The target is an F5/8 type C domain-containing protein from Hyphomicrobiales, and the sequence used here may be a single domain of it. Its binding site is a surface of beta strands and neighbouring loops, and the binder is an antibody Fv.

Target sequence: MLATGLAVAAPPGARAQSSPGVTDTYTYVVVRNERGENIQGPVRSDAFPLWPVRACYTWVVVLPGSDRTVVLTEIQRTPGPTRFDVSSDIKINQSSDGTEWRRTVRTQGGVSGTWCVNDADPPGEYLYRVLIDGKTVANFRFCGIRLEPGEEVRLETLSCKGRFLGS

Starting design: VH: EVQLVESGGGLVQPGRSLKLSCLASGSDFRKYDFKWIRQAPGKGLEWVASIRADGGKTYYADTVKGRFTISRDNARNTLYLQMTSLRSEDTALYYCAASRSSTPFGPLEFWGPGTVVTVSS VL: EIVLTQSPTTMAASPGEKVTLNCLASSSLLFLTWYQQKSGASPKLWIYGTDNRASGVPNRFSGSGSGTSYSLAISSMEAEDVATYYCLHNTPTPPATFGAGTKLELK

Predicted structure:
């Protein structure tokens, strides 16, 4: 599932200005039940459990005071082939392990993007490059972690260290 | 759950100094970002200073910048606010508040009962 | 500096009424946090990240908003909801900013 960040259409004629620079970036993870309700998190983390845990992870770029219409591009690389269960009006490129999305969004204090796991998502590093109006503003790394059979989901302690980073 | 207890408040004359402490117990001090928040009698909440868990980066309200210094001693589980050049408008109840570094958005989940600072001649 | 303007300054509501408290920011924000303070007590975290209820907050409370306009709503007022509510813009830089508060009273 491709989730969108802050999205409100700007009025026609909004002036382009030097936006305030990026002052912070962060990532967080939630676990949802089958009804889409959060049952764990949000937790500031770059580690997410893989299916059958229904995890969603979000990247955030903070642009204080920014309120303008921009072209947001998100370039994704997965650690292996996966299914991109998305319906996108603007998909630029897709391969078995990567995709590029481009959307017009309003930057209301920042931009963000959310991705949720599916049963095809592989363990390893998930890389994201985020561009505003063609300029890279942030890079994010997440790791998808396959839990051991019977392992309890604990987002607060889940970490990329010691898992998949050395492979 | 972290518990916070402030101390070091009192009555002081303008121009003097005072050092507030906030003792944390019940959880790993290193996992928290801290803020000092003050409340003048009958008034609203005002942010004073912040200190991050990672790297100890500090931030100050313009009204106290250059006069107040926030610091933390991770070995003693104690947050400090060194106040100098005190003014009558610094009179307030001073709260110590904490947010988990693992929670996004920086919410101040834990608060002490506050310590009173009165600046009066 | 971002200024938060809360309205109304004071509000009275009867038990069972819907209550809406407003926080207007001078510039667009990504998220907003709300605190409840009862007379004589320390503030309590109430709503964070715009719409996440803190632990122990009744489900009759909700938060919403985007850009410059944010709200805290109570679907059905109860006597225990009497308090002052503060909104907070909480970023590391520039400084955190509280609104002046809305005092909610029982009618």
């Amino acid at each position: 599932m491709l989730a969108t960040g802050l999205a409100v259409a700007a009025p026609p004629g909004a002036r382009a200005q030097s936006s305030p620079g990026v002052t912070d970036t962060y990532t967080y993870v939630v676990v949802r039940n089958e009804r889409g309700e959060n049952i764990q998190g949000p937790v500031r983390s770059d580690a997410f459990p893989l299916w059958p845990v229904r995890a969603c992870y979000t990247w955030v770029v903070v642009l204080p005071g920014s309120d303008r219409t921009v072209v947001l591009t998100e370039i994704q690389r997965t650690p292996g082939p996966t299914r991109f269960d998305v319906s996108s009006d603007i998909k630029i490129n897709q391969s078995s392990d990567g995709t590029e999305w481009r959307r017009t969004v309003r930057t209301q204090g920042g931009v963000s993007g959310t991705w949720c796991v599916n049963d095809a998502d592989p363990p390893g590093e998930y890389l994201y490059r985020v561009l505003i109006d063609g300029k890279t503003v942030a890079n994010f790394r997440f790791c998808g972690i396959r839990l051991e059979p019977g392992e309890e989901v604990r987002l607060e302690t889940l970490s990329c260290k010691g898992r998949f980073l050395g492979s | 759950e972290v518990q916070l207890v402030e101390s070091g408040g009192g009555l002081v004359q303008p121009g003097r100094s005072l050092k507030l402490s906030c003792l944390a117990s019940g959880s790993d001090f290193r996992k928290y970002d801290f803020k000092w928040i003050r409340q003048a009698p009958g008034k609203g909440l005002e942010w004073v200073a912040s200190i991050r868990a990672d790297g100890g980066k500090t931030y100050y309200a313009d009204t106290v910048k250059g006069r107040f210094t926030i610091s933390r001693d991770n070995a003693r589980n104690t947050l400090y606010l060194q106040m100098t050049s005190l003014r009558s408008e610094d009179t307030a109840l001073y709260y110590c508040a904490a947010s988990r570094s693992s929670t996004p958005f920086g919410p101040l989940e834990f608060w002490g009962p506050g310590t009173v600072v009165t600046v009066s001649s | 500096e971002i200024v938060l303007t809360q309205s109304p300054t004071t509000m009275a509501a009867s038990p069972g009424e819907k209550v809406t408290l407003n926080c207007l920011a001078s510039s667009s924000l990504l998220f907003l946090t709300w605190y409840q303070q009862k007379s004589g007590a320390s503030p309590k975290l109430w709503i964070y990240g715009t719409d996440n209820r803190a632990s122990g907050v009744p489900n009759r409370f909700s938060g919403s908003g985007s850009g410059t306009s944010y709200s805290l709503a109570i679907s059905s007022m109860e006597a225990e909801d009497v308090a002052t509510y503060y909104c907070l813009h909480n970023t590391p830089t520039p400084p955190a900013t509280f609104g002046a508060g809305t005092k909610l009273e029982l009618k």

Numbering is sequential along each chain, not by an antibody scheme. All structures and effects on binding are computational predictions, not measurements.

In the starting model, two antibody loops make most of the contacts. CDR-H3 lies against target Tyr26, Tyr28, Glu156 and the stretch from Pro42 to Arg44, while CDR-L1 meets target Gly65, Asp67 and the stretch from Gln108 to Gly110.

## VL leucine 29 to histidine

The complex between the target and the VL leucine 29 to histidine variant is predicted to be far weaker than the starting complex. Leu29, in CDR-L1, only grazes target Gln108 and Gly109, yet with histidine the antibody cannot be placed reliably. Such light contact does not explain the loss. Possibly the polar ring disturbs the shape of the loop itself.

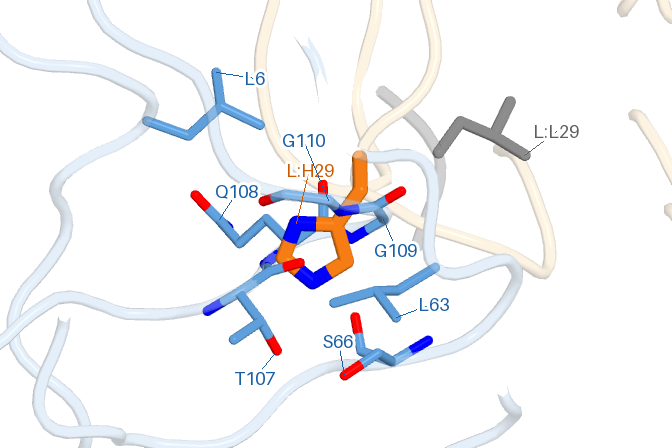
VL leucine 29 to histidine, laid onto the earlier pose, with the old side chain gray, the new one orange and target residues, including Gln108 and Gly109, blue. Each close-up shows one of several predicted models, with close polar atoms joined by dashes; only those that persist from model to model count as bonds in the text.

## VH proline 104 to arginine

The VH proline 104 to arginine variant is expected to bind far less tightly than the starting design. Pro104, in CDR-H3, nestles among target Tyr26, Tyr28, Pro42, Val43 and Arg44, whereas the variant has no dependable binding position. A compact, rigid ring probably suits this largely nonpolar patch, and arginine would also bring a positive charge close to that of target Arg44.

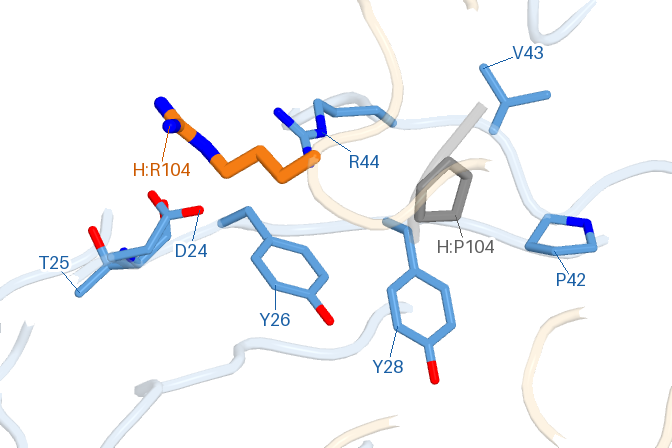
VH proline 104 to arginine, laid onto the earlier pose beside target Tyr26, Tyr28, Pro42, Val43 and Arg44.

## VH serine 102 to aspartate

Mutating VH serine 102 to aspartate yields a far looser predicted binder. Ser102, in CDR-H3, hydrogen-bonds to target Glu156, and its backbone pairs with that of target Arg44. With aspartate, the modelled complex is too uncertain to read. The likely problem is repulsion between the new carboxylate and Glu156.

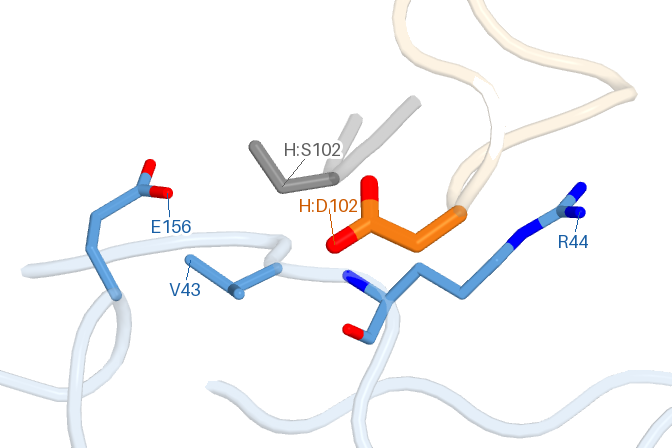
VH serine 102 to aspartate, laid onto the earlier pose beside target Val43, Arg44 and Glu156.

## VH proline 104 to tyrosine

Taken on its own, VH proline 104 to tyrosine is predicted to disfavor binding strongly. Proline's close fit against target Tyr26, Tyr28 and the Pro42 to Arg44 stretch gives way to no credible arrangement. Since an uncharged aromatic fares badly just as arginine does, added bulk or the loss of proline's backbone constraint is a likelier shared cause than charge.

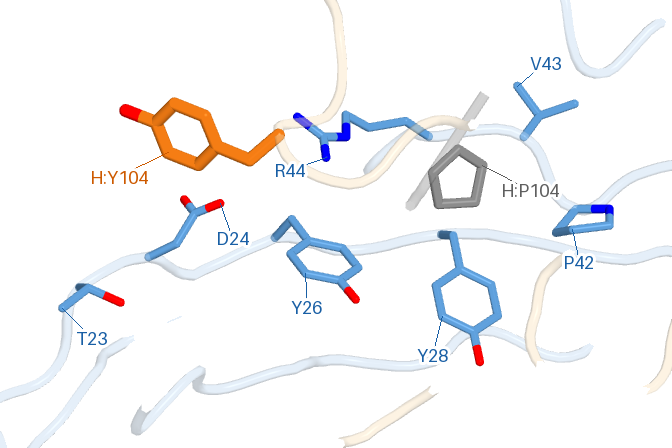
VH proline 104 to tyrosine, laid onto the earlier pose near target Tyr26, Tyr28, Pro42, Val43 and Arg44.

## VL serine 28 to isoleucine

For VL serine 28 to isoleucine, the computed effect is strongly unfavorable. Ser28, in CDR-L1, rests against target Asp67 and Gln108, hydrogen-bonds to Asp67 and makes a main-chain hydrogen bond with Gly65. The variant cannot be positioned with confidence. Isoleucine has no hydroxyl to offer Asp67 and may crowd this polar spot.

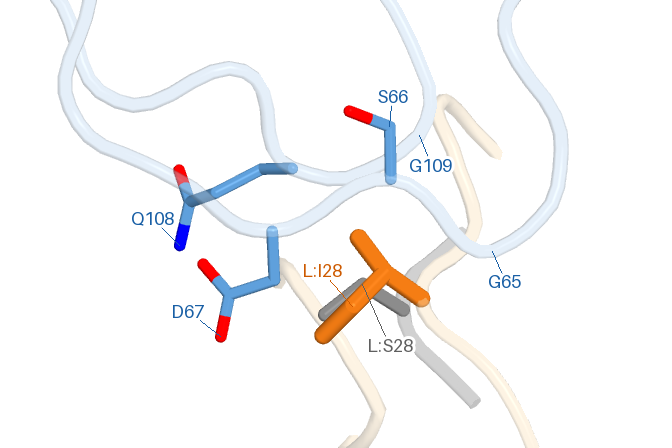
VL serine 28 to isoleucine, with target Gly65, Ser66, Asp67, Gln108 and Gly109.

## VH serine 102 to isoleucine

The complex with the VH serine 102 to isoleucine variant is predicted to be far tighter than the starting complex. The hydrogen bond to target Glu156 goes, but isoleucine packs against both Val43 and Glu156 and keeps the backbone bond to Arg44. Elsewhere, VL Pro94 comes into contact with target Pro64. Covering nonpolar surface at Val43 seems to be worth more than serine's polar bond. The mutation is carried forward, making this the best design so far.

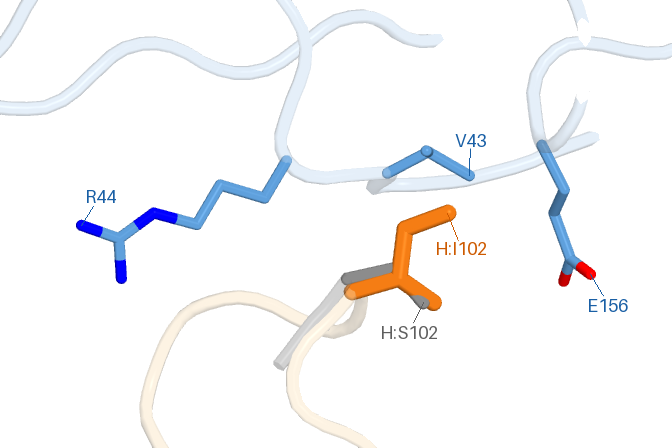
VH serine 102 to isoleucine, with target Val43, Arg44 and Glu156.

## VL leucine 30 to phenylalanine

The VL leucine 30 to phenylalanine variant is expected to bind far less tightly than the best design so far. In that design Leu30, in CDR-L1, lies on target Val62, Gly109 and Gly110. With phenylalanine, no trustworthy complex emerges. Glycines let a side chain approach the target backbone closely, which may leave little room for a larger, rigid ring.

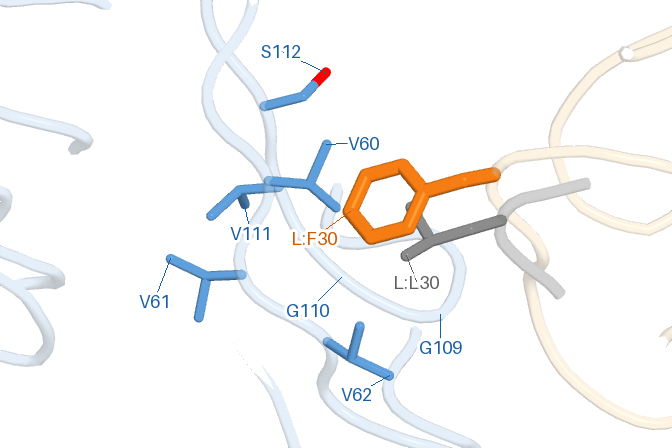
VL leucine 30 to phenylalanine, laid onto the earlier pose near target Val62, Gly109 and Gly110.

## VH phenylalanine 105 to leucine

Applied to this binder, VH phenylalanine 105 to leucine yields far weaker predicted binding. Phe105, in CDR-H3, sits against target Tyr28 and Pro42, and without it the antibody's placement becomes uncertain. Aromatic rings pack well against both tyrosine and proline, so leucine probably lacks the broad, flat face needed here, even though it is hydrophobic.

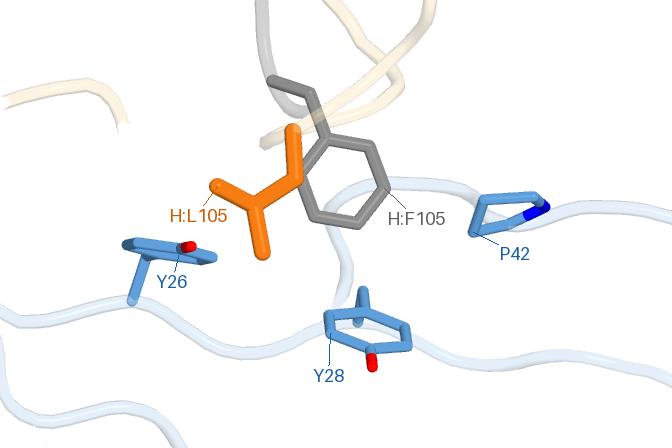
VH phenylalanine 105 to leucine, with target Tyr26, Tyr28 and Pro42.

## VL proline 94 to methionine

By itself, VL proline 94 to methionine appears to disfavor binding in the model. Pro94, in CDR-L3, touches target Pro64, while methionine finds no consistent partner. VL Ser28 also loses its packing against target Asp67. Removing the proline may loosen CDR-L3 and alter how VL sits, so the cost need not come from the Pro64 contact alone.

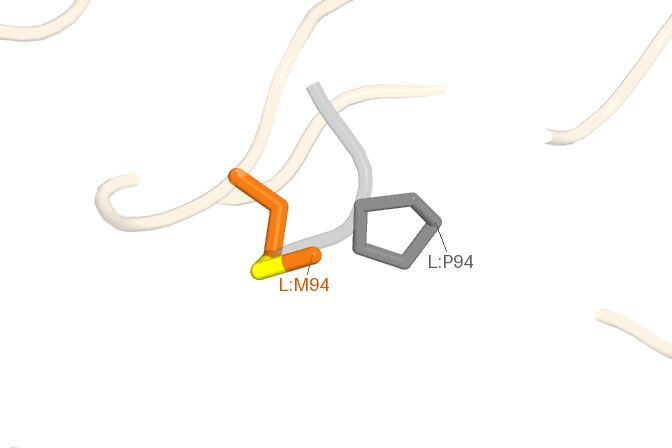
VL proline 94 to methionine, with the old binder laid onto the new pose and no target residue near enough to draw.

## VL leucine 29 to valine

For VL leucine 29 to valine, the prediction is essentially no effect on binding. Valine brushes target Gln108 and Gly109 as lightly as leucine does, although the antibody shifts and VL Pro94 leaves target Pro64. Set beside histidine, this suggests that aliphatic character matters more here than exact size. The best design so far keeps leucine.

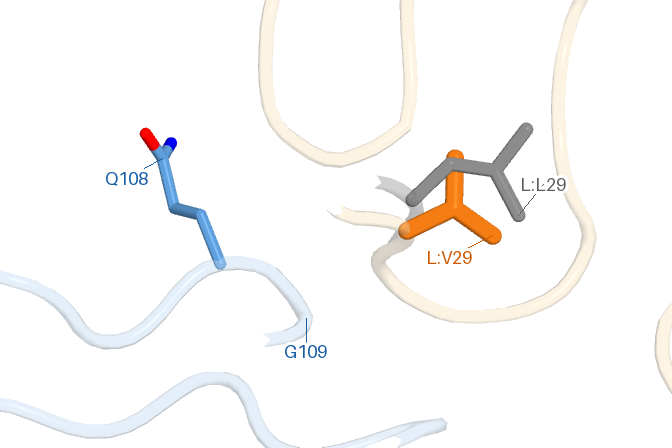
VL leucine 29 to valine, with target Gln108 and Gly109.

## VH isoleucine 102 to leucine

The complex with the VH isoleucine 102 to leucine variant is predicted to be less tight than that of the best design so far. Leucine retains the backbone bond to target Arg44 and the packing against Glu156, but misses Val43. The two side chains are isomers, so shape is the probable cause: isoleucine branches closer to the backbone, where it can apparently meet Val43.

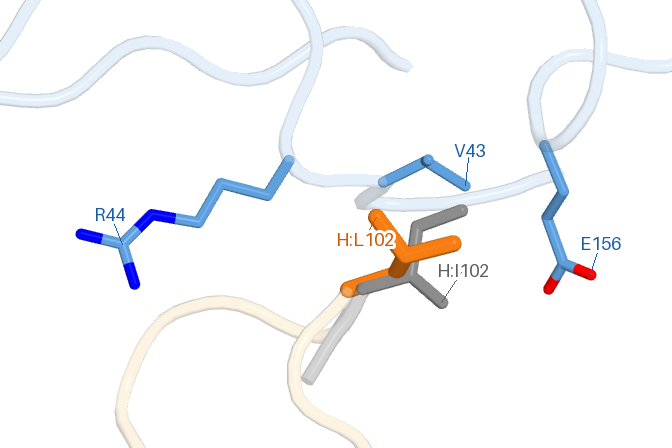
VH isoleucine 102 to leucine, with target Val43, Arg44 and Glu156.

## VL leucine 30 to isoleucine

The VL leucine 30 to isoleucine variant is expected to bind much more weakly than the best design so far. Leucine's contacts with target Val62, Gly109 and Gly110 disappear, the antibody moves, and isoleucine makes no lasting contact in their place. Together with phenylalanine, this points to a surface that selects for leucine's shape beyond simple hydrophobicity.

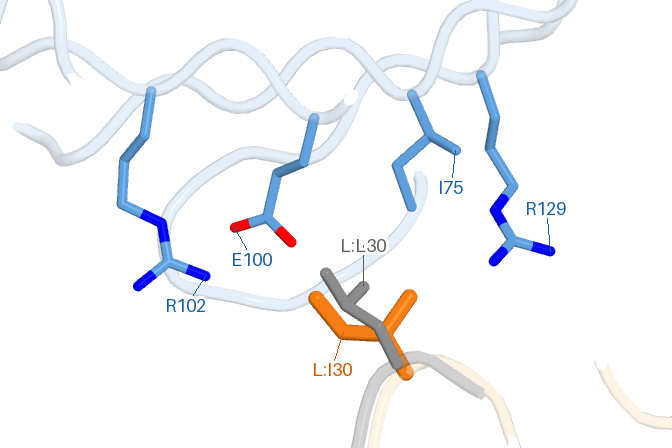
VL leucine 30 to isoleucine, with the old binder laid onto the new pose near target Ile75, Glu100, Arg102 and Arg129.

## VH isoleucine 102 to threonine

Mutating VH isoleucine 102 to threonine yields a far looser predicted binder. The backbone bond to target Arg44 survives, but the packing against Val43 and Glu156 is gone, and VL Pro94 parts from target Pro64. Threonine branches at the same carbon as isoleucine but is shorter and polar, so branching seems to help only with enough nonpolar bulk.

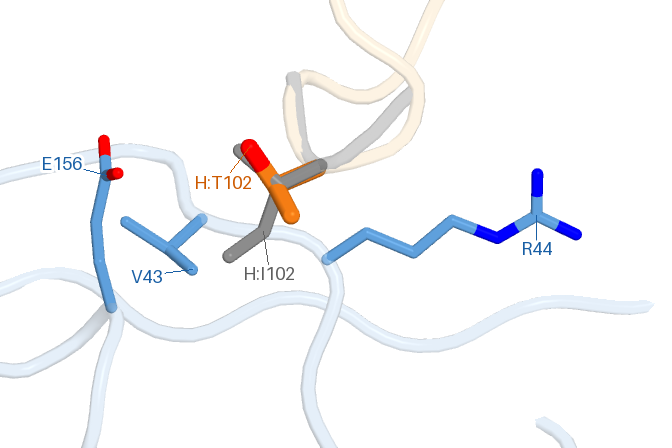
VH isoleucine 102 to threonine, with target Val43, Arg44 and Glu156.

## VL asparagine 52 to tyrosine

As a single change to the best design so far, VL asparagine 52 to tyrosine is predicted to favor binding. Asn52, in CDR-L2, touches only target Pro42, while tyrosine keeps that contact and extends to Val30 and Asn38. VH Ser101 also gains a backbone hydrogen bond to target Arg44, though VL Pro94 loses target Pro64. The ring probably helps by covering surface that asparagine cannot reach, and the mutation is kept.

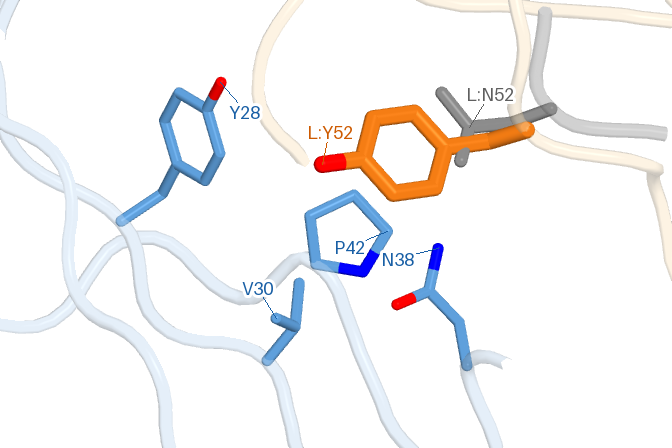
VL asparagine 52 to tyrosine, with target Tyr28, Val30, Asn38 and Pro42.

## The resulting design

The best design overall combines VH serine 102 to isoleucine with VL asparagine 52 to tyrosine. Its interface is modelled with confidence, and it is predicted to bind far more tightly than the starting design.

Final design: VH: EVQLVESGGGLVQPGRSLKLSCLASGSDFRKYDFKWIRQAPGKGLEWVASIRADGGKTYYADTVKGRFTISRDNARNTLYLQMTSLRSEDTALYYCAASRSITPFGPLEFWGPGTVVTVSS VL: EIVLTQSPTTMAASPGEKVTLNCLASSSLLFLTWYQQKSGASPKLWIYGTDYRASGVPNRFSGSGSGTSYSLAISSMEAEDVATYYCLHNTPTPPATFGAGTKLELK

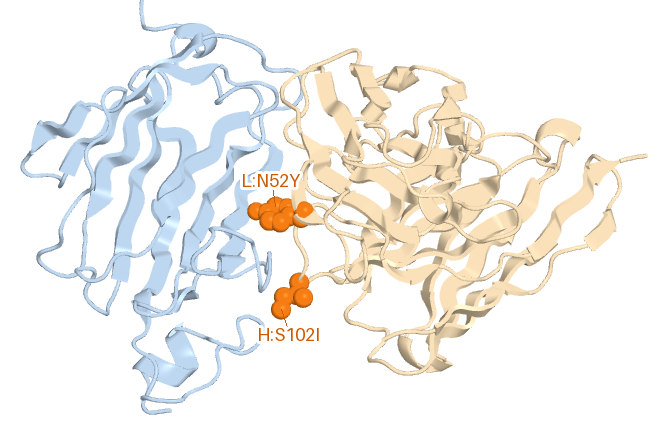
The whole final complex, with the target pale blue, the binder pale orange and the side chains of VH Ile102 and VL Tyr52 as orange spheres.

## What this target wants from a binder

The predictions favor closely fitted nonpolar side chains around target Tyr28, Pro42 and Val43. In CDR-H3, that means isoleucine at VH 102, proline at 104 and an aromatic phenylalanine at 105. Tyrosine at VL 52 widens this patch to target Val30 and Asn38, and framework VL Tyr48 also rests on Pro42. Polar contacts accompany the packing: backbone hydrogen bonds from VH 101 and 102 to target Arg44, and a salt bridge from VH Arg100 to target Glu156 whose contribution no variant tests.

In CDR-L1, the predictions favor a small hydrogen-bonding serine at VL 28 facing target Asp67, leucine or valine at VL 29, and leucine at VL 30 against target Val62, Gly109 and Gly110. Proline is preferred to methionine at VL 94, although its contact with target Pro64 appears dispensable.

They disfavor large replacements for VH Pro104, acidic or small polar residues at VH 102, isoleucine at VL 28 and histidine at VL 29. Even conservative hydrophobic swaps at VH 102, VH 105 and VL 30 weaken predicted binding, so side-chain shape at these positions deserves as much care as polarity.